The target was a C40 family peptidase from Streptomycetaceae.

Target sequence: YKRQPKGPGLGFCDRANGYAGGRCVASSTTGFDCSSLVQYGYWPTVQLPRTAAAQYNATSRRPVARGALKPGDLVFWSNRSGAIYHVGLYAGQSRILHAPKTGRDIRVEPIDTAMPAADYHGATRP

Starting minibinder sequence: NEEERIERLRRYHVRAFITYAEIKILLKEMRRKGKEDDPRYRRELRNLIRDLREAIRKVEEILAQ

Predicted structure:
């Protein structure tokens, strides 16, 4: 029942990843959404749940202050009602590795501009 | 103890993944901009490769314990 997550350009598909227009195209990062990239980065050492909100709930016992971030920490954004809608991997130097939306290339970019800064929710260490 | 060893393994494993992703992103950018021979890009690439090798070395060291 567990799905093995995909890495950037790993060349395999599952039901959730690697597809575009109904065709397996798992030759690039286009098969990731934000939380599946995180799943892949931690598989198999930590088997994180499928969605960003579930990842937050599963890791929220270990919160990380913004000034204490280390590479691999999960960084979360939430909407006005507090619902988690995005997650990425802290890449050091105030940068985030993330898939900004399904079908977009993965990126490393500054945390403050990757998603709206006002939506910053917090960070956790799996 | 074993929990600390597993935690260290986890940390270096995900650091290796992040570094690998950075290498792919840099290579794609170099190709897109036609900068495959640019010495600043090549130096950054060499630095990332060094960092990846170090992360892998740490994983191997932990597994040998």
């Amino acid at each position: 029942y567990k799905r093995q997550p995909k890495g950037p350009g790993l060349g395999f598909c599952d039901r959730a990843n690697g597809y575009a227009g109904g065709r397996c195209v798992a030759s690039s990062t286009t098969g990731f959404d934000c939380s599946s990239l995180v799943q892949y980065g931690y598989w198999p050492t930590v088997q994180l749940p499928r969605t960003a909100a579930a990842q937050y709930n599963a890791t929220s016992r270990r919160p990380v202050a913004r000034g204490a971030l280390k590479p691999g920490d999960l960084v979360f954004w939430s909407n006005r009602s507090g619902a988690i809608y995005h997650v990425g991997l802290y890449a050091g130097q105030s940068r985030i590795l993330h898939a900004p939306k399904t079908g977009r290339d993965i990126r490393v970019e500054p945390i403050d501009t990757a998603m709206p800064a006002a939506d910053y929710h917090g960070a956790t260490r799996p | 103890n074993e929990e600390e060893r597993i935690e260290r393994l986890r940390r270096y494993h995900v650091r290796a993944f992040i570094t690998y992703a950075e290498i792919k992103i840099l290579l794609k950018e170099m190709r897109r901009k036609g900068k495959e021979d640019d010495p600043r890009y090549r130096r950054e690439l060499r630095n990332l490769i060094r960092d990846l090798r170090e992360a892998i070395r740490k994983v191997e060291e932990i597994l040998a314990q």

All structures and outcomes described here came from computed predictions, and no affinity was measured.

## Candidate 1

The binder replacements R11N+V14T+F17W sharply decreased predicted affinity relative to the starting design, which served as the initial template. In that template's first helix, V14 lay against target Y42 and G72, and F17 nestled among target L37, Y40, G41, L89 and L97. No reliable binding pose emerged for the candidate. Tryptophan may have crowded this largely nonpolar site, or threonine may have been too polar beside it.

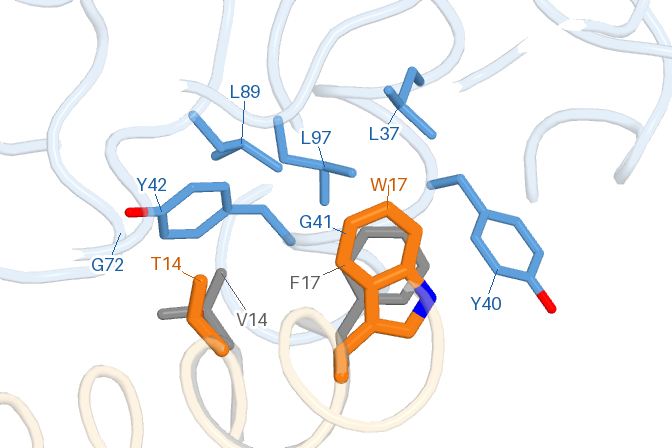
F17W and V14T near target L37, Y40, Y42 and L89, with old side chains gray, new ones orange and target residues blue. Dashes in these pictures mark polar contacts in a single prediction; the description keeps to bonds found in a majority of the models.

## Candidate 2

R11V+I25V+K28R was disfavored by the calculation. Binder R28 kept the salt bridge to target D105 and added a hydrogen bond to the I106 backbone. However, the shorter V25 no longer reached target R107, and binder I18 lost target L97. Reduced packing may have outweighed the new bond.

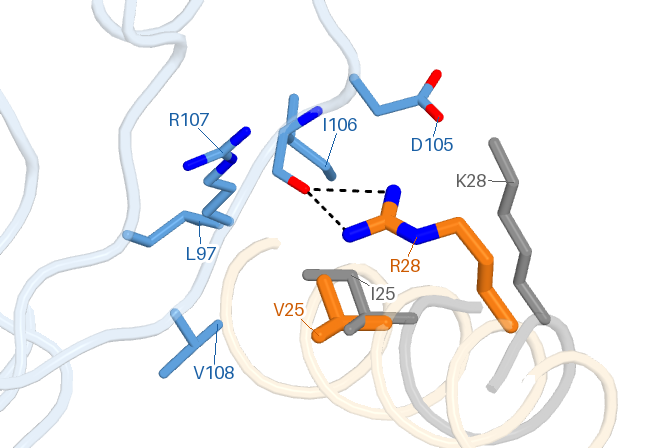
I25V and K28R beside target D105, I106 and R107.

## Candidate 3

Predicted affinity was much lower with E22D+I25F. Binder E22 had formed a salt bridge with target R95, while I25 had rested on target I106 and R107. Aspartate shortened the acid's reach and phenylalanine added rigid bulk, but without a dependable pose neither could be singled out.

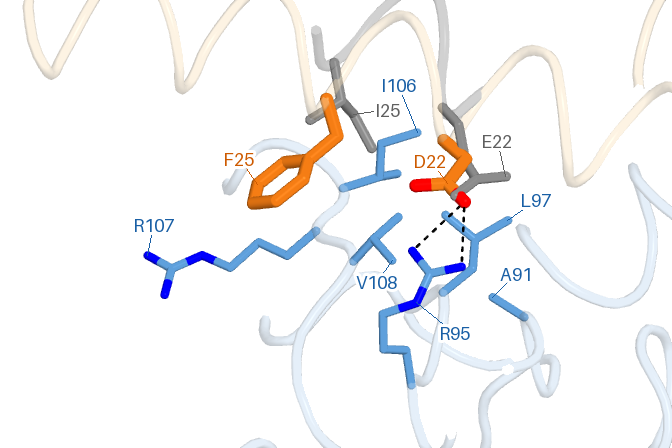
I25F and E22D with target R95, I106 and R107.

## Candidate 4

A21G+I25V+K28M was strongly disfavored by the calculation. Glycine left the binder only grazing target L97, where alanine had packed, and may have destabilized the helix. M28 touched target D105 but could not pair with its charge, and binder H13 lost its hydrogen bond to target T45. V25 remained well packed against target I106, R107 and V108.

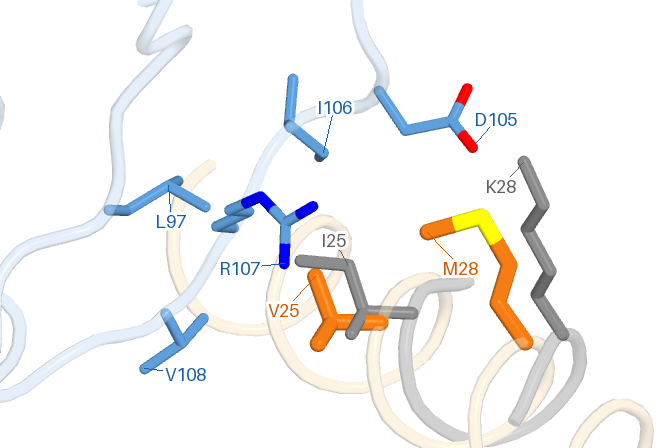
I25V and K28M near target D105, I106, R107 and V108.

## Candidate 5

With R10G+R15Q+Y20F, predicted affinity decreased. Binder R10 had lain along target Y42 and V46, and glycine gave up nearly all that packing. Binder H13 and V14 also lost packing against target T45 and G72, respectively. A new contact between Q15 and target P71 apparently did not compensate, and F20 made no lasting contact.

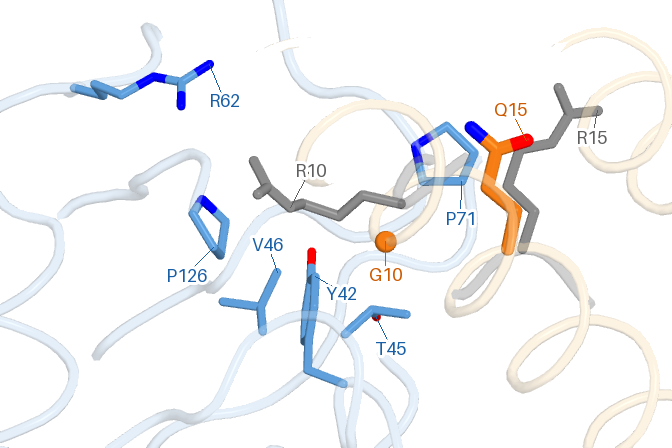
R10G and R15Q with target Y42, V46 and P71.

## Candidate 6

The calculation strongly disfavored R11N+A21T+I25W. No trustworthy pose was obtained, so the cause remained uncertain. Threonine placed a polar, β-branched side chain where binder A21 had met target L97, and tryptophan may have been too large for the space I25 had occupied beside target I106.

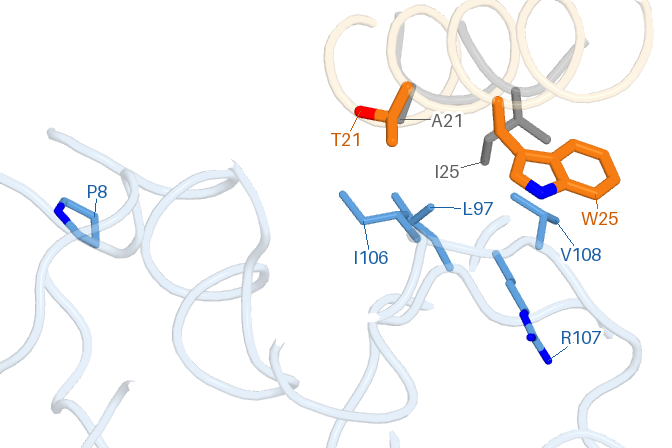
I25W and A21T near target L97, I106 and R107.

## Candidate 7

E7A+A21M+E22M produced a large decrease in predicted affinity. These replacements removed the acids that had paired with target R62 and R95 and lengthened the side chain facing target L97. The model found no convincing placement for the binder, leaving no contacts from which to apportion the loss.

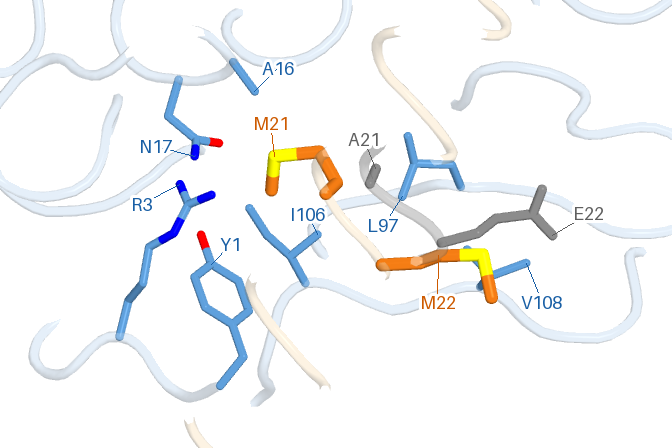
A21M and E22M with target residues including L97, I106 and V108.

## Candidate 8

Predicted affinity was far lower for I18V+E22A. Binder I18 had covered target L89, A91 and L97, and E22, a helical turn away, had reached target R95. Shortening both together may have left this stretch of strands poorly covered, although the pose was too uncertain to confirm it.

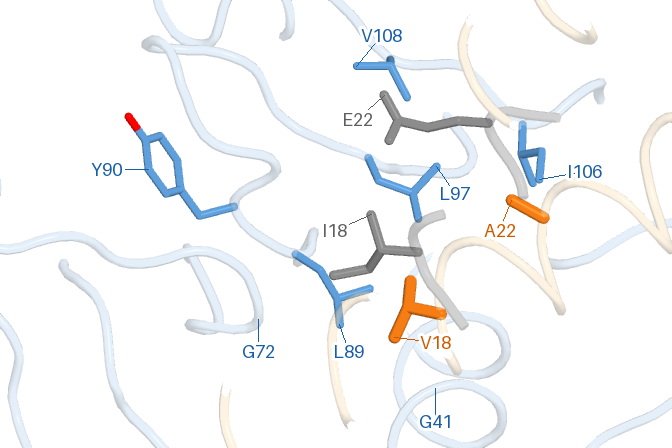
I18V and E22A near target L89, L97 and V108.

## Candidate 9

R11Q+A21M was favored by the calculation and became the template. Binder R11 had sat near the similarly charged target R125, and neutral glutamine removed that potential repulsion without making a stable contact. M21 retained alanine's contact with target L97 and extended to I106, a suitable partner for its flexible, nonpolar chain.

Either replacement could have contributed. A21M had also appeared in candidate 7, so that loss evidently depended on the accompanying changes.

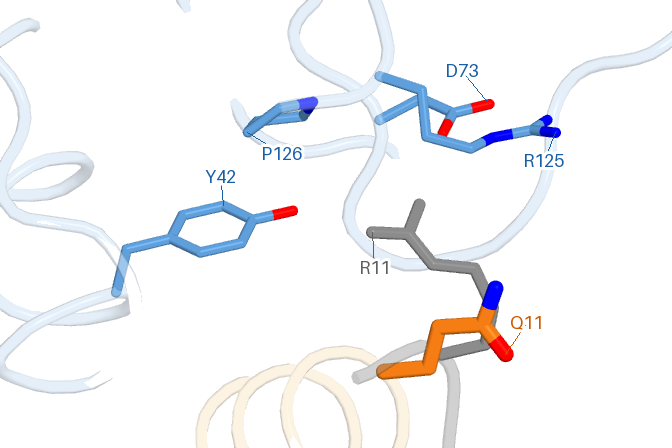
R11Q beside target Y42, D73, R125 and P126.

## Candidate 10

Adding E22Y+V59T to the new template greatly decreased predicted affinity. Tyrosine removed the salt bridge to target R95, while threonine introduced a hydroxyl into the binder's second helix, at a position with no regular target contact. The pose was unreliable, and the contacts offered no explanation.

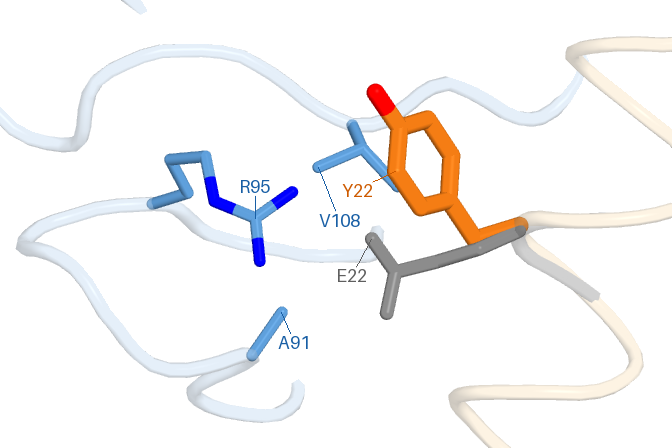
E22Y near target A91, R95 and V108, with the candidate laid onto the template's pose.

## Candidate 11

For E7D+K28Y, predicted affinity was lower. The shorter D7 scarcely reached target R62, and Y28 only brushed target D105, so the salt bridges at both ends of the interface disappeared. Binder R10 also lost its packing on target Y42, which may have added to the cost.

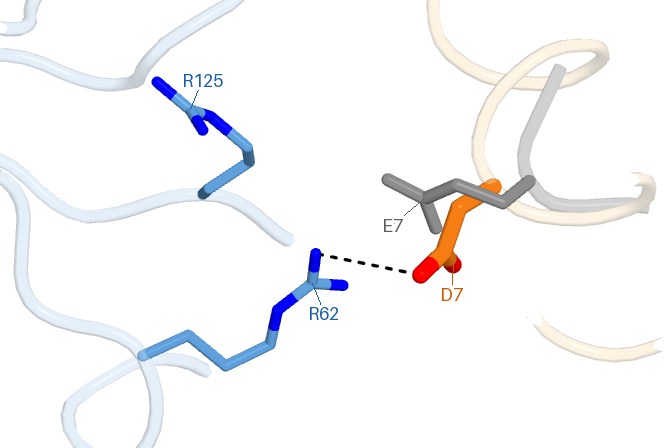
E7D near target R62 and R125.

## Candidate 12

R10T+K28Y left predicted affinity essentially unchanged, and the template was kept. Binder T10 lost target V46 but still packed on Y42, gained a hydrogen bond to T45 and removed a positive charge near R62. Y28 again gave up the salt bridge to target D105. That bridge was therefore either dispensable or offset by the change at position 10.

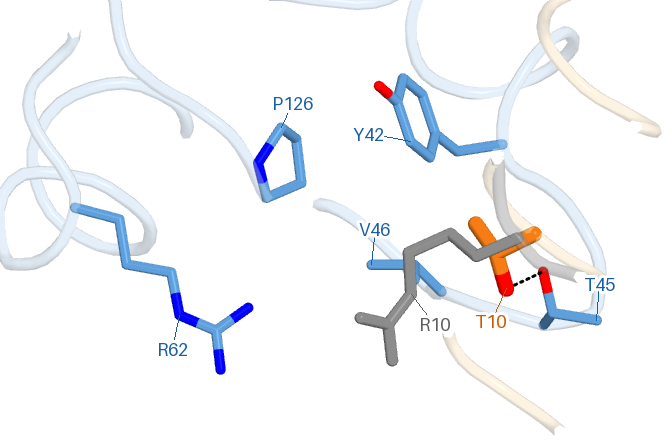
R10T among target Y42, T45, V46 and R62.

## Candidate 13

Predicted affinity increased with E7A+T19Y+E22Y, and this candidate became the template. Binder T19 had made no consistent contact, whereas Y19 packed on target P71, as aromatic rings often do against proline. Y22 exchanged the salt bridge to target R95 for packing on A91 and V108. A7 no longer engaged target R62, but nearby binder R10 gained contacts with target T45 and P126.

Broader packing plausibly outweighed the lost salt bridges and the lost hydrogen bond from binder H13 to target T45. E7A and E22Y had each appeared in a strongly disfavored candidate, so neither could be judged apart from its companions.

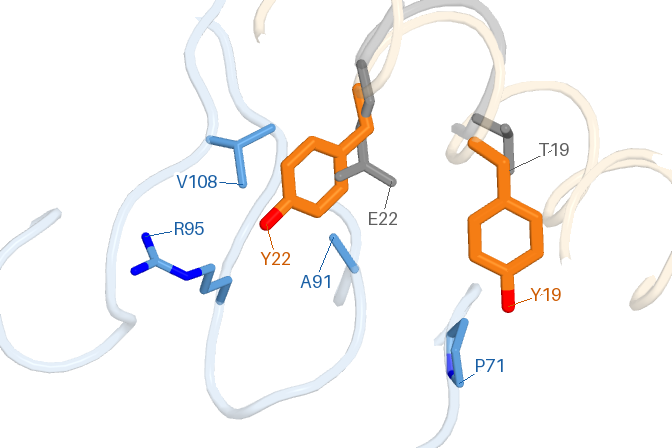
E22Y and T19Y with target P71, A91, R95 and V108.

## Candidate 14

The calculation was roughly indifferent to I18V+I56V, and the template stayed as it was. Binder V18 preserved the packing on target L89, A91 and L97, while position 56, in the second helix, remained outside the interface. Binder R15 lost its hydrogen bond to the target P71 backbone at no evident net cost. Valine was thus tolerated at position 18, perhaps because Y22, unlike the alanine in candidate 8, covered the adjoining surface.

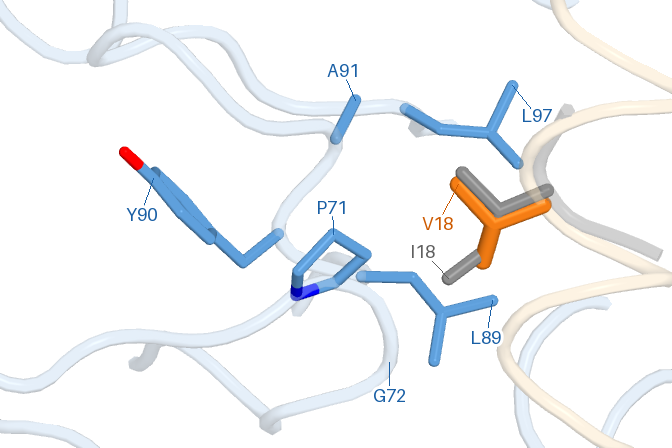
I18V against target L89, A91 and L97.

## Candidate 15

Q11D+F17T+K28R lowered predicted affinity substantially. The binder shifted, and T17 touched only target G41, abandoning the packing that F17 had made with L37, Y40 and L89. Binder Q11, which in this template contacted target R125 and the P126 backbone, gave way to an aspartate that paired with target K70. R28 hydrogen-bonded to the target I106 backbone but formed no salt bridge with D105. Losing the buried ring was the likeliest cause, although it was not tested alone.

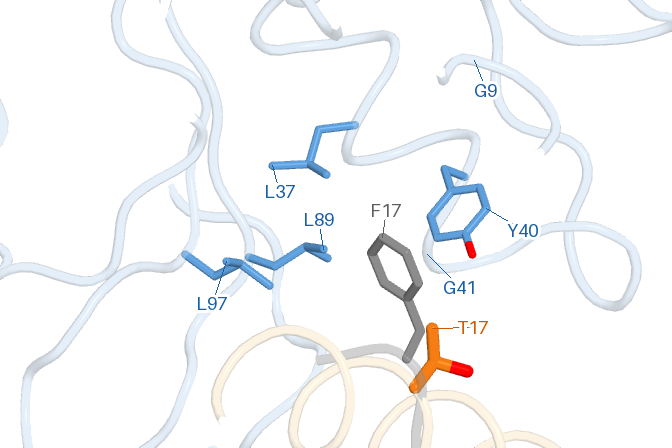
F17T among target L37, Y40, G41 and L89.

## Candidate 16

The combination Y20F+M21Q+Y22L was disfavored by the calculation. Binder Q21 still touched target L97 and I106, but placed a polar amide against their hydrocarbon side chains. L22 retained target V108 and lost A91, F20 gave up a faint contact with target P8 and G9, and binder R10 lost target Y42 and T45. A poorer nonpolar fit probably accounted for the decrease.

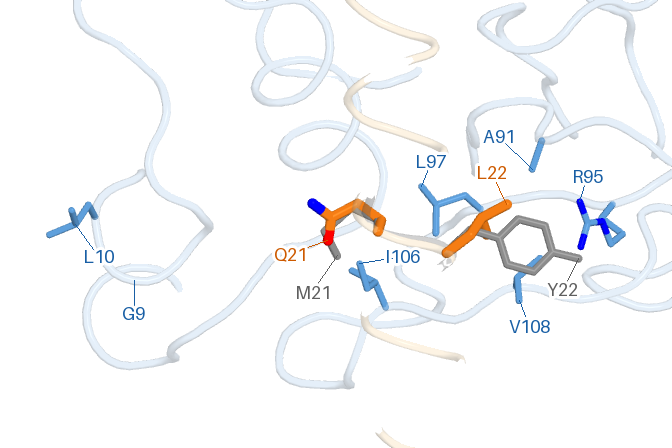
Y22L and M21Q near target A91, L97, I106 and V108.

## The resulting design

Candidate 13 was the best design overall, carrying E7A+R11Q+T19Y+A21M+E22Y. Its predicted affinity was much higher than that of the starting design, and its interface was modelled with confidence.

Final sequence: NEEERIARLRQYHVRAFIYYMYIKILLKEMRRKGKEDDPRYRRELRNLIRDLREAIRKVEEILAQ

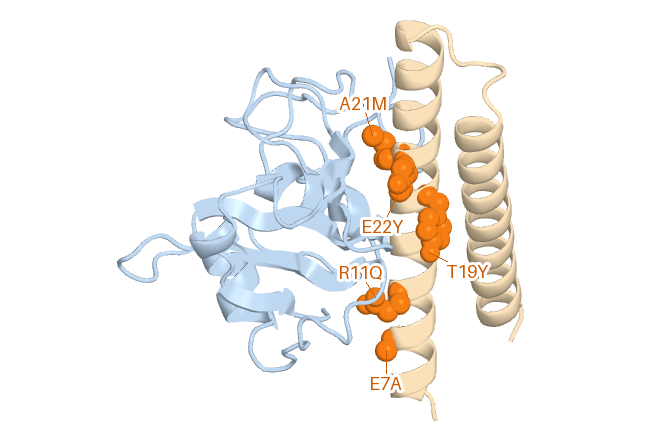
The final complex, with the target pale blue, the binder pale orange and side chains that differ from the start shown as orange spheres.

The predictions favored a single helix presenting a broad, mostly nonpolar face to this target. At its center, binder F17 met target L37, Y40, G41 and L89, flanked by V14 on target Y42 and by isoleucine or valine at position 18 on target L89, A91 and L97. Farther along, the preferred combination placed Y19 on target P71, M21 on L97 and I106, Y22 on A91 and V108, and I25 on I106 and R107.

At the edges, the calculations favored neutral Q11 near target R125 and accepted a side chain at position 10 that reached target Y42, either arginine or threonine. Binder K28 retained its salt bridge to target D105, but no individual salt bridge appeared indispensable.

The predictions argued against glycine at binder positions 10 and 21, polar side chains at 21, tryptophan or threonine at 17, and large aromatic rings at 25. Because every candidate combined several replacements, these preferences remained inferences from combinations.